# A nanobody interface with an Arthrodermataceae autophagy-related protein

The starting design is a 122-residue nanobody that lays its three CDR loops and part of its framework against an autophagy-related protein from Arthrodermataceae, or possibly one domain of it. All complexes here are computer models, and the outcomes are predictions drawn from them rather than measurements.

Target sequence: MPSFKKNHSFERRKREASNTLQHQPDHIPLVCEKEENSDIVGVDCCKMLVPKELLVGQLMHVLRDRLKLPPEKALFILINNQLPSNSSLLSTVYDTHKDEDGFLYVKFMGENTFGTPGEK

Starting nanobody: EVQLVESGGGLVQAGGSLRLFCAASGFTLDNYLVAWLRQAPGKRREWVAMIGNSPNALYADSVKDRFTISRDNAKNTVSLQMNSLKPEDTAIYFCAAKRLTSKPGVKTKAHWGQGTQVTVSS

Predicted complex (target, then binder):
């Protein structure tokens, strides 16, 4: 699966994040990518720019809307391989977990990410 | 040998409680995303609760505030406390664990238990 890091050099990614923060210092640059096993239809990867005051729970709502995910479909995110608290400020998460290139990477997935029993 | 084994299922009256356990052997649950899923007869398998390396947990809306998932790394187990049980909670409950990785493009297969039956009578 192509990913933002595989399709863009580190220098390009770093320059892009730096330019974004220079022009929009009250926002956080995100890269949201679909987990390889997820059956969520549509966009596999998207860049987002969100206010630094946004909570993780609010980001989840924004992401559901962007993905046009029906309400019965589950959505999960991982940041640095951890489930973030819905009450966490994204600015705090960003300061702790941002990549060296200046983006915060968010992996999103649906309920089928575990596959089925016996699958190899 | 790598195994997940569920236990704690059974028959309970509506309004009652059960606690399920998922024990891992042959590997440690460190760096695994662990979930409980359930499948009622004639229905699709649905997720119930999920926990990662941190104590933060996620719950399906249908079980929120009634179920609690917990992780015990010392015992290499995950548990699901189920309170205020309803007949709609009747299902086979499965534990699944998927290794977390930051390596791009790497797919990981989940380990699954055989399931434990929970039956809630009215």

Numbering runs sequentially along each chain and follows no antibody scheme. Target residues are marked as such, and all others belong to the nanobody.

Target Phe114 sits among Leu33, Ala35, Met50, Ala96, Lys98, Ala110 and Trp112. Nearby, Trp47, Met50 and Leu58 cover a hydrophobic patch around target Phe76 and Leu83, while Asn56 hydrogen-bonds to the backbone of target Leu83. In CDR3, Lys98 forms a salt bridge with target Glu35, and the backbones of Thr101 and Thr108 hydrogen-bond to target Lys107 and Asn37, respectively.

Each trial edits the working design, meaning the best one so far, and is compared with it.

## The middle of CDR3 and the edge of CDR2

Trial 1 combines Thr101→Lys and Ser102→Arg, and predicted affinity stays about the same. Position 101 loses its backbone hydrogen bond to target Lys107, and neither long, positive side chain finds a firm partner. The Lys98 salt bridge and the Thr108 hydrogen bond also go, perhaps offset by new packing against target Pro84 and Thr113. The starting sequence remains the working design.

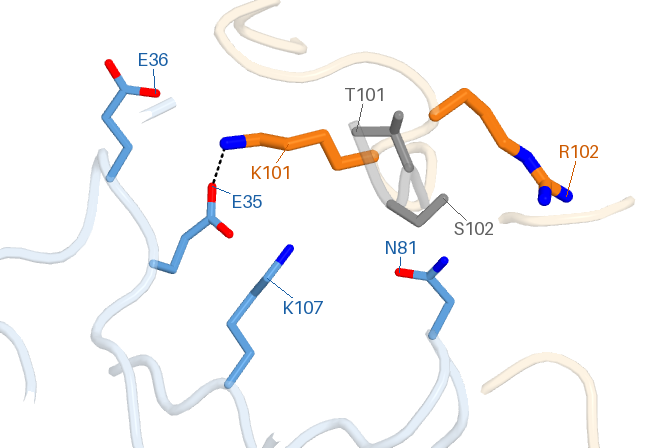
Thr101→Lys and Ser102→Arg, with old side chains in gray, new ones in orange, and target Glu35, Glu36, Asn81 and Lys107 in blue. The close-ups each come from a single predicted structure, whose polar contacts are dashed; a bond that most other predictions lack is treated as absent in the text.

In trial 2, Leu58→Ala leaves predicted affinity essentially unchanged. Leucine rests against target Phe76 and Leu83, whereas alanine only grazes the latter. Trp47 and Met50 may cover enough of this patch without it. Leu58 stays.

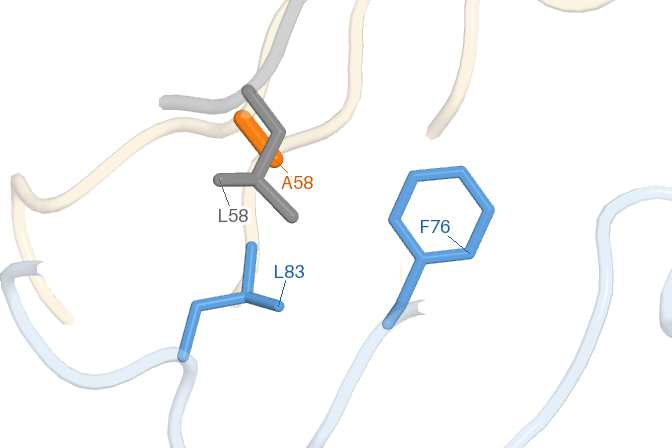
Leu58→Ala beside target Phe76 and Leu83.

Trial 3, Pro104→Gln, makes little difference to predicted affinity. Proline's contact with target Lys6 gives way to a glutamine contact with target Ser3, apparently an even exchange. The edit is not kept.

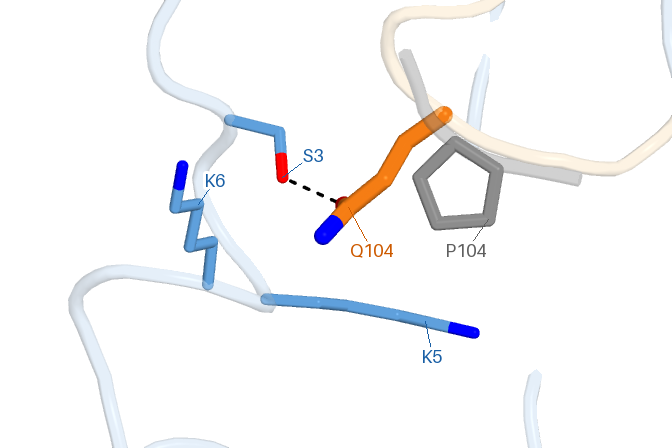
Pro104→Gln with target Ser3, Lys5 and Lys6.

With Pro104→Glu in trial 4, predicted affinity holds steady. The carboxylate suits its neighbors, hydrogen-bonding to target Ser3 and forming a salt bridge with target Lys6. However, Lys98 loses its bridge to target Glu35, which may cancel any benefit. Proline is retained.

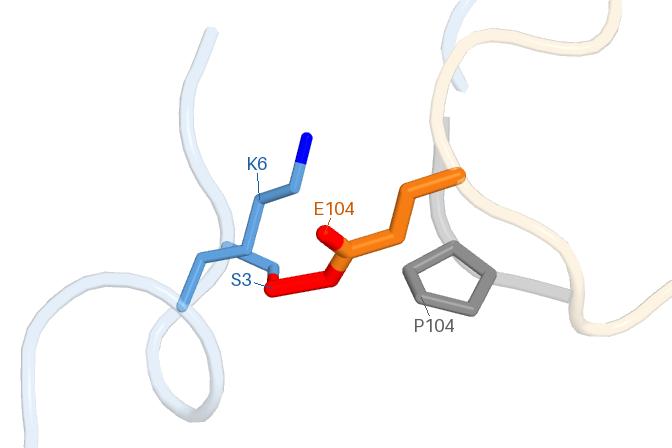
Pro104→Glu with target Ser3 and Lys6.

## Around target Phe114

Trial 5 makes Val34→Asn, with no real change in predicted affinity. Valine only brushes target Phe114 and asparagine has no lasting target contact, so the interface seems to depend little on this side chain. Val34 stays.

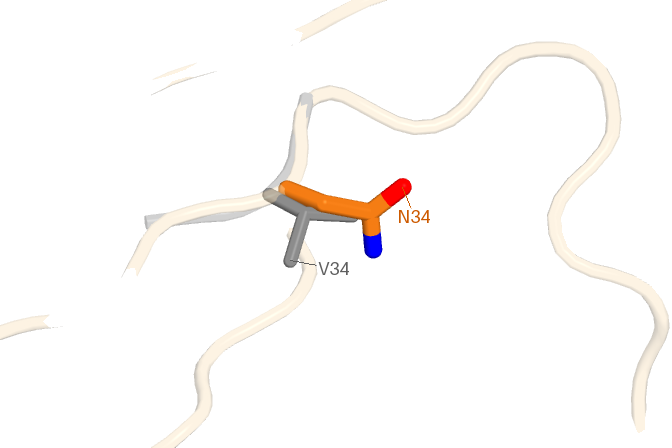
Val34→Asn, with no target residue near enough to show.

Trial 6 pairs Leu33→Phe with Thr101→Ser, and predicted affinity falls. Leucine lies against target Leu83 and Phe114, but the larger ring meets target Leu78 instead. Ser101 lacks the backbone hydrogen bond to target Lys107, and the Lys98 salt bridge disappears. Trial 1 tolerates those same polar losses, which casts suspicion on Phe33, though neither edit is tested alone. Both are dropped.

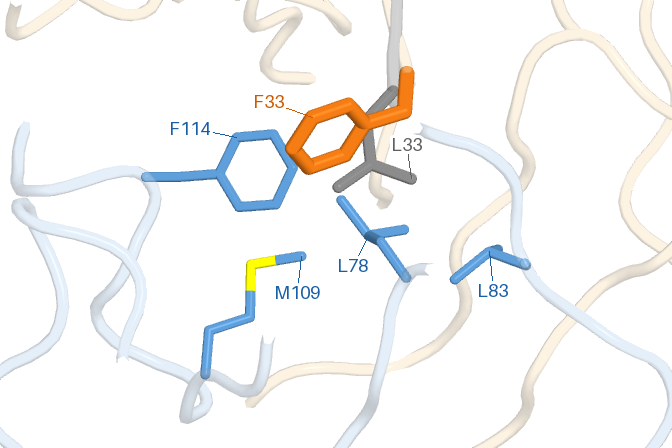
Leu33→Phe among target Leu78, Leu83, Met109 and Phe114.

After Ala110→Met in trial 7, the nanobody is predicted to bind more weakly. Either side chain touches target Phe114, but with methionine, Lys107 and Thr108 lose contacts with target Asn37, and Lys109 stops resting against target Lys120. The extra bulk probably displaces this stretch of CDR3. The edit is discarded.

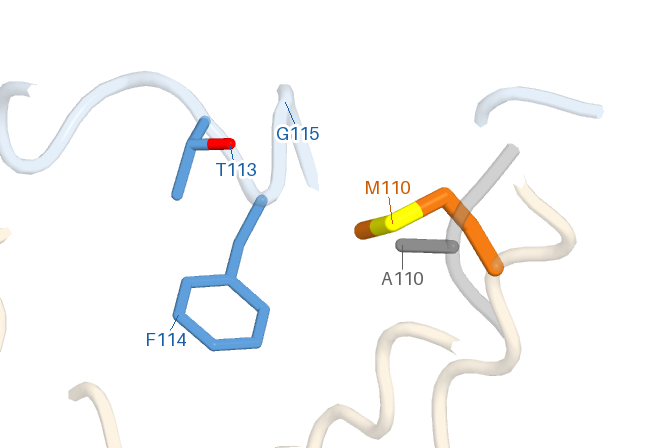
Ala110→Met next to target Thr113, Phe114 and Gly115.

Trial 8 pairs Lys98→Arg with Ala110→Gly, and predicted affinity rises. Arginine preserves the salt bridge to target Glu35 and the contact with target Phe114, while adding hydrogen bonds to target Asn37 and Thr113. Its broad guanidinium group can reach several acceptors at once, which suits this polar rim. Gly110 only skims target Phe114 and may leave room for the arginine, but the contributions cannot be separated. Both edits enter the working design.

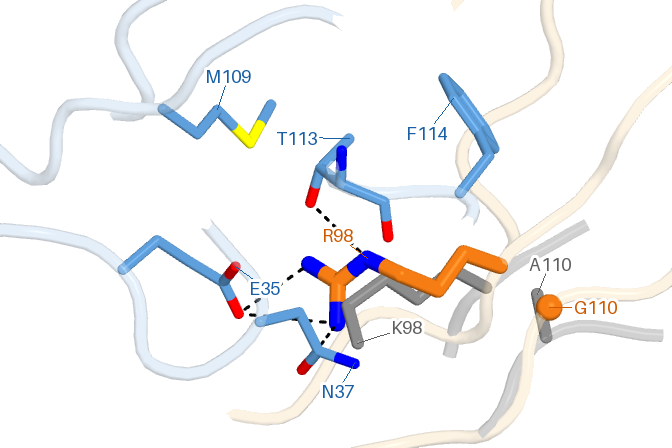
Lys98→Arg and Ala110→Gly with target Glu35, Asn37, Met109, Thr113 and Phe114.

## Along CDR3, by target Asn81 and Asn37

Ser54→Gly and Ser102→Asn, together in trial 9, leave predicted affinity level with that of the new working design. Glycine gives up serine's faint contact with target Gln82 and Leu83, while Asn102 turns a light touch on target Asn81 into a hydrogen bond. Neither edit is carried forward.

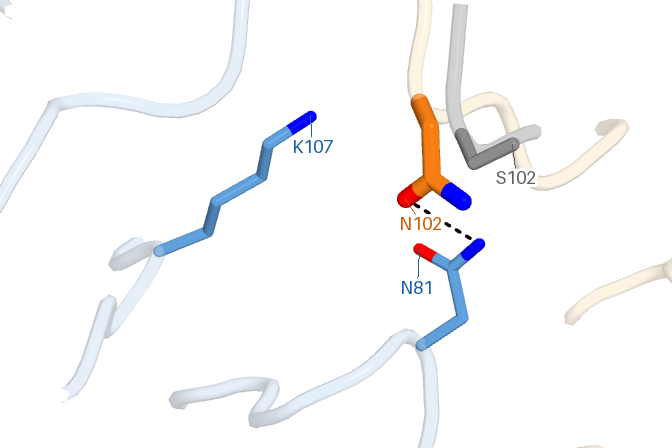
Ser102→Asn near target Asn81 and Lys107.

Trial 10 reverses a charge with Lys103→Glu, and predicted affinity hardly moves. Neither residue makes sustained contact with the target, so the charge probably faces solvent. Lys103 stays.

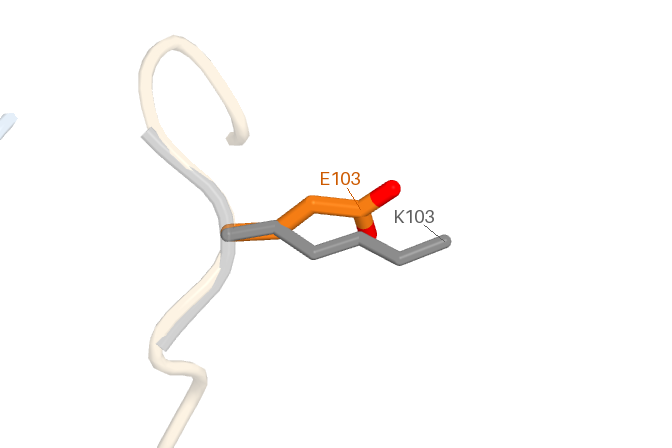
Lys103→Glu, with no target residue within drawing range.

In trial 11, Ala96→Asn and Thr108→His decrease predicted affinity. Asn96 stays against target Phe114 and adds a hydrogen bond to its backbone. His108 lacks threonine's backbone bond to target Asn37, and Arg98 also loses its hold on that residue. Burying a polar amide beside a phenyl ring may cost more than the new bond repays, although the histidine could also be responsible. The pair is dropped.

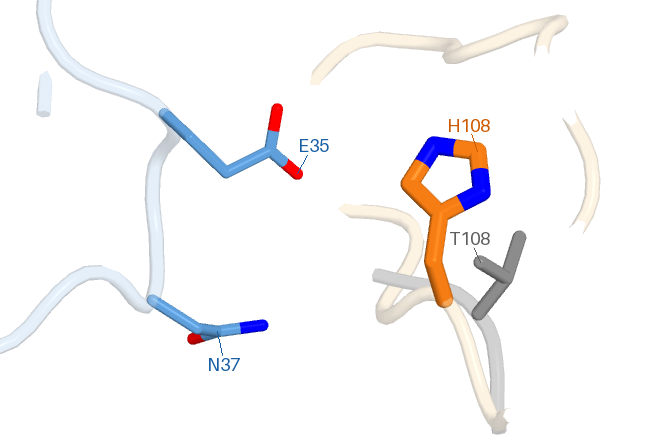
Thr108→His with target Glu35 and Asn37.

Trial 12 tests Ser102→Asn alone, and predicted affinity is much as before. The hydrogen bond to target Asn81 again replaces serine's marginal contact. An exposed bond often gains little because water can satisfy both partners, which may be the case here. Serine is retained.

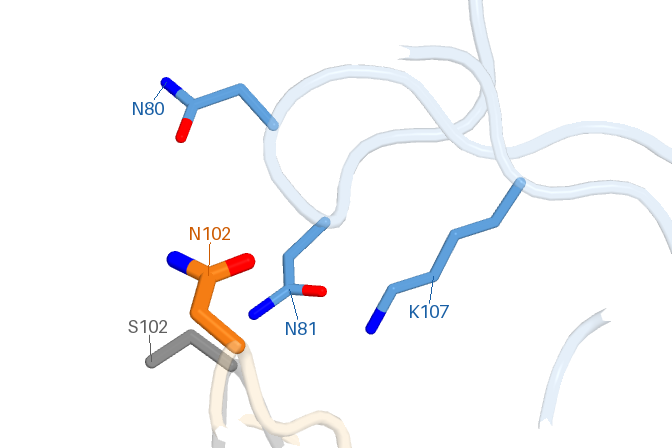
Ser102→Asn with target Asn80, Asn81 and Lys107.

## The hydrophobic face and its rim

Val34→Trp, in trial 13, has no appreciable effect on predicted affinity. Even this large ring only brushes target Phe114, as valine does. Together with trial 5, this suggests that the side chain points away from the interface. The edit is not kept.

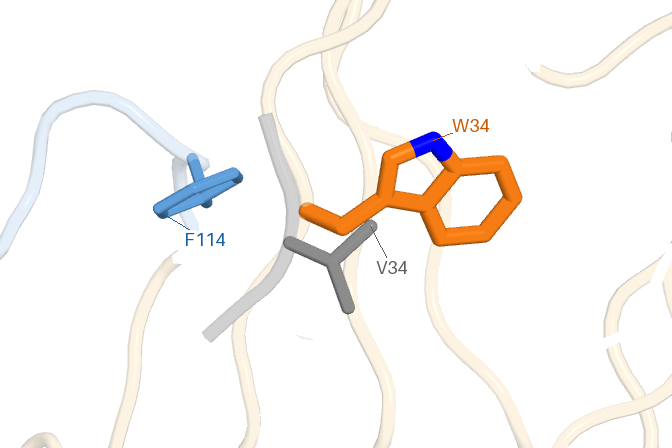
Val34→Trp and target Phe114.

Trial 14 combines Ser54→Gly with Leu58→Val, and the design is predicted to bind about as tightly. Position 54 remains at the fringe of the interface, and valine takes over leucine's contact with target Phe76. As in trial 2, a smaller nonpolar residue seems sufficient at position 58. The working design is unchanged.

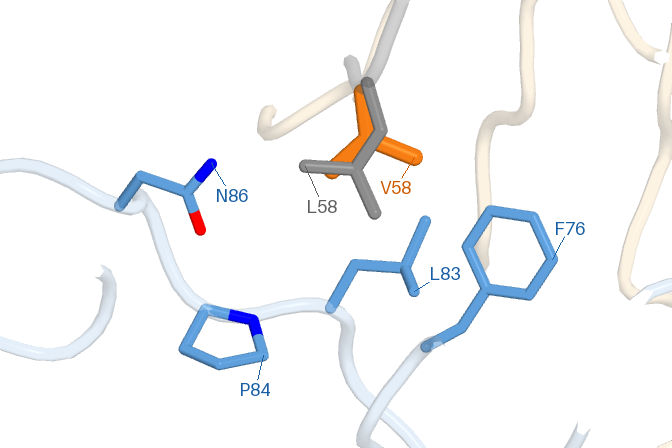
Leu58→Val with target Phe76, Leu83, Pro84 and Asn86.

With Ala97→Pro in trial 15, predicted affinity stays level. Both residues make only glancing contact with target Phe114. Neighboring Arg98 loses its hydrogen bond to target Asn37 but settles against target Thr113, and Arg44 moves clear of the like charge on target Lys73. These shifts may balance out, and Ala97 stays.

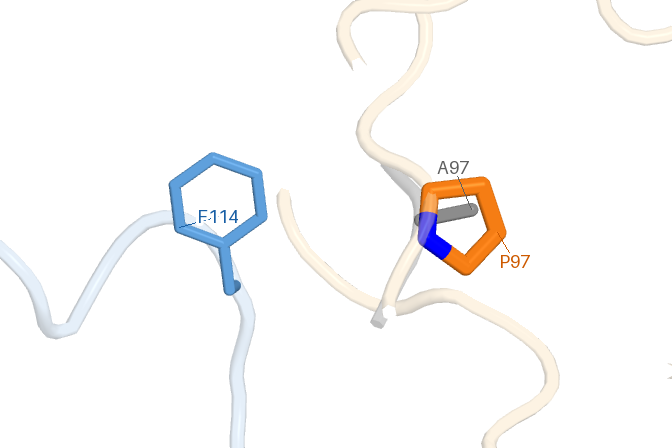
Ala97→Pro and target Phe114.

Trial 16 introduces Asn56→Leu and Ala96→Phe, and predicted affinity falls sharply. Leu56 still lies along target Pro84 and Ser85, but its side chain cannot hydrogen-bond to the backbone of target Leu83. Phe96 touches target Phe114, which now loses Leu33 and Arg98 and meets the framework residues Leu37 and Trp47 instead. The added ring appears to push the target's ring out of its usual seat. Either change could account for the drop, and neither is kept.

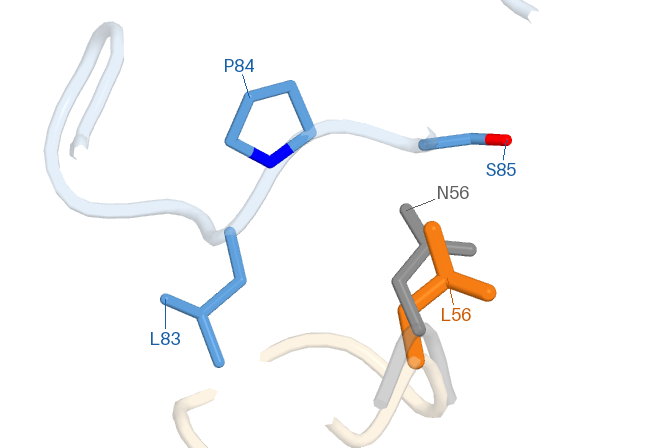
Asn56→Leu beside target Leu83, Pro84 and Ser85.

Trial 17, Gly52→Tyr, gives a design predicted to bind more weakly. Glycine scarcely reaches target Leu83, whereas tyrosine presses against target Asn81 and Leu83. Meanwhile Asn56 loses its packing with target Pro84 and Ser85, suggesting that the ring wedges part of CDR2 away. Gly52 stays.

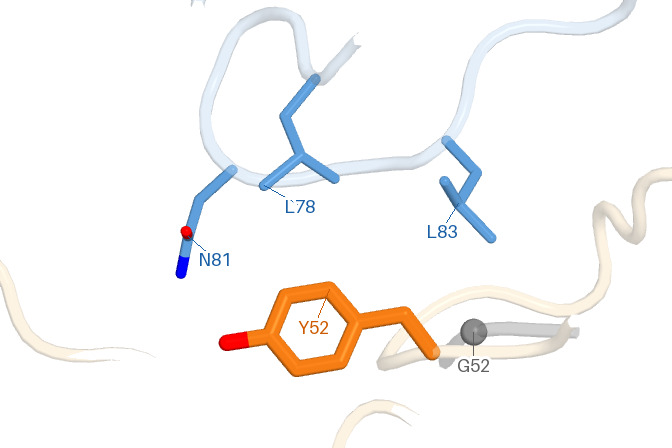
Gly52→Tyr with target Leu78, Asn81 and Leu83.

Trial 18 makes Thr108→Gln, and predicted affinity increases. The backbone hydrogen bond to target Asn37 is lost, and glutamine only lightly touches target Glu35 and Asn37. Arg98 also lets go of target Asn37 while gaining packing against target Thr113. These contacts do not explain the gain, but they suggest that losing target Asn37 is not enough to account for the decreases in trials 7 and 11. The edit joins the working design.

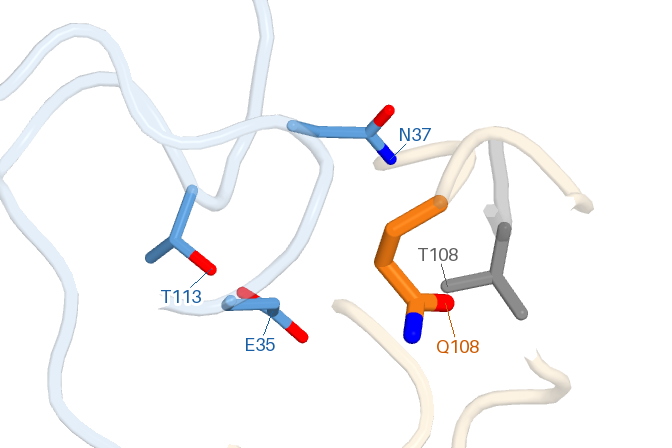
Thr108→Gln with target Glu35, Asn37 and Thr113.

## The interface as a whole

The best design overall comes from trial 18 and carries Lys98→Arg, Thr108→Gln and Ala110→Gly. It is predicted to bind more tightly than the starting design, and its interface is modeled with moderate confidence.

Final nanobody: EVQLVESGGGLVQAGGSLRLFCAASGFTLDNYLVAWLRQAPGKRREWVAMIGNSPNALYADSVKDRFTISRDNAKNTVSLQMNSLKPEDTAIYFCAARRLTSKPGVKQKGHWGQGTQVTVSS

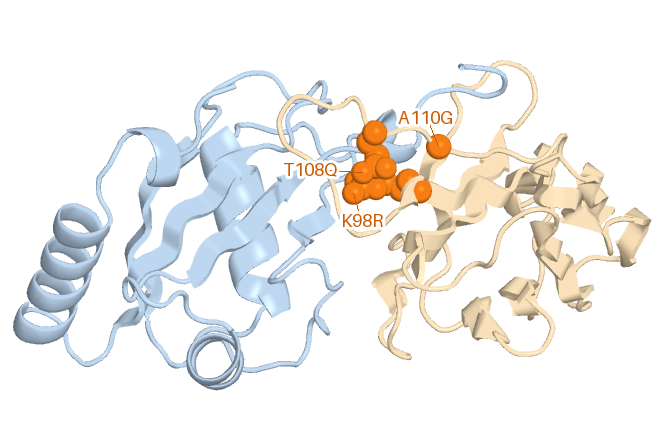
The final complex, with the target in pale blue, the nanobody in pale orange and the side chains that differ from the start as orange spheres.

The predictions favor a roomy, nonpolar pocket for target Phe114, with Leu33, Met50 and Trp112 as its walls and small alanines at positions 35 and 96. Trp47 and Met50 extend the hydrophobic cover toward target Phe76, and Asn56 supplies an amide for the backbone of target Leu83. At the polar rim, they favor arginine at 98, reaching target Glu35 and Thr113, in combination with glycine at 110. Glutamine is preferred to threonine at 108, for reasons the contacts leave open.

Positions 34, 54, 58, 97 and 102 to 104 tolerate the residues tried, and new polar bonds from the middle of CDR3 bring no net predicted gain. The clearest thing to avoid is bulk at 52 or 110. Phenylalanine at 33, larger residues at 96 and loss of the amide at 56 also look unfavorable, though that evidence comes only from paired edits. Near target Phe114 and Leu83, the predictions favor side chains that fit without disturbing their neighbors' contacts.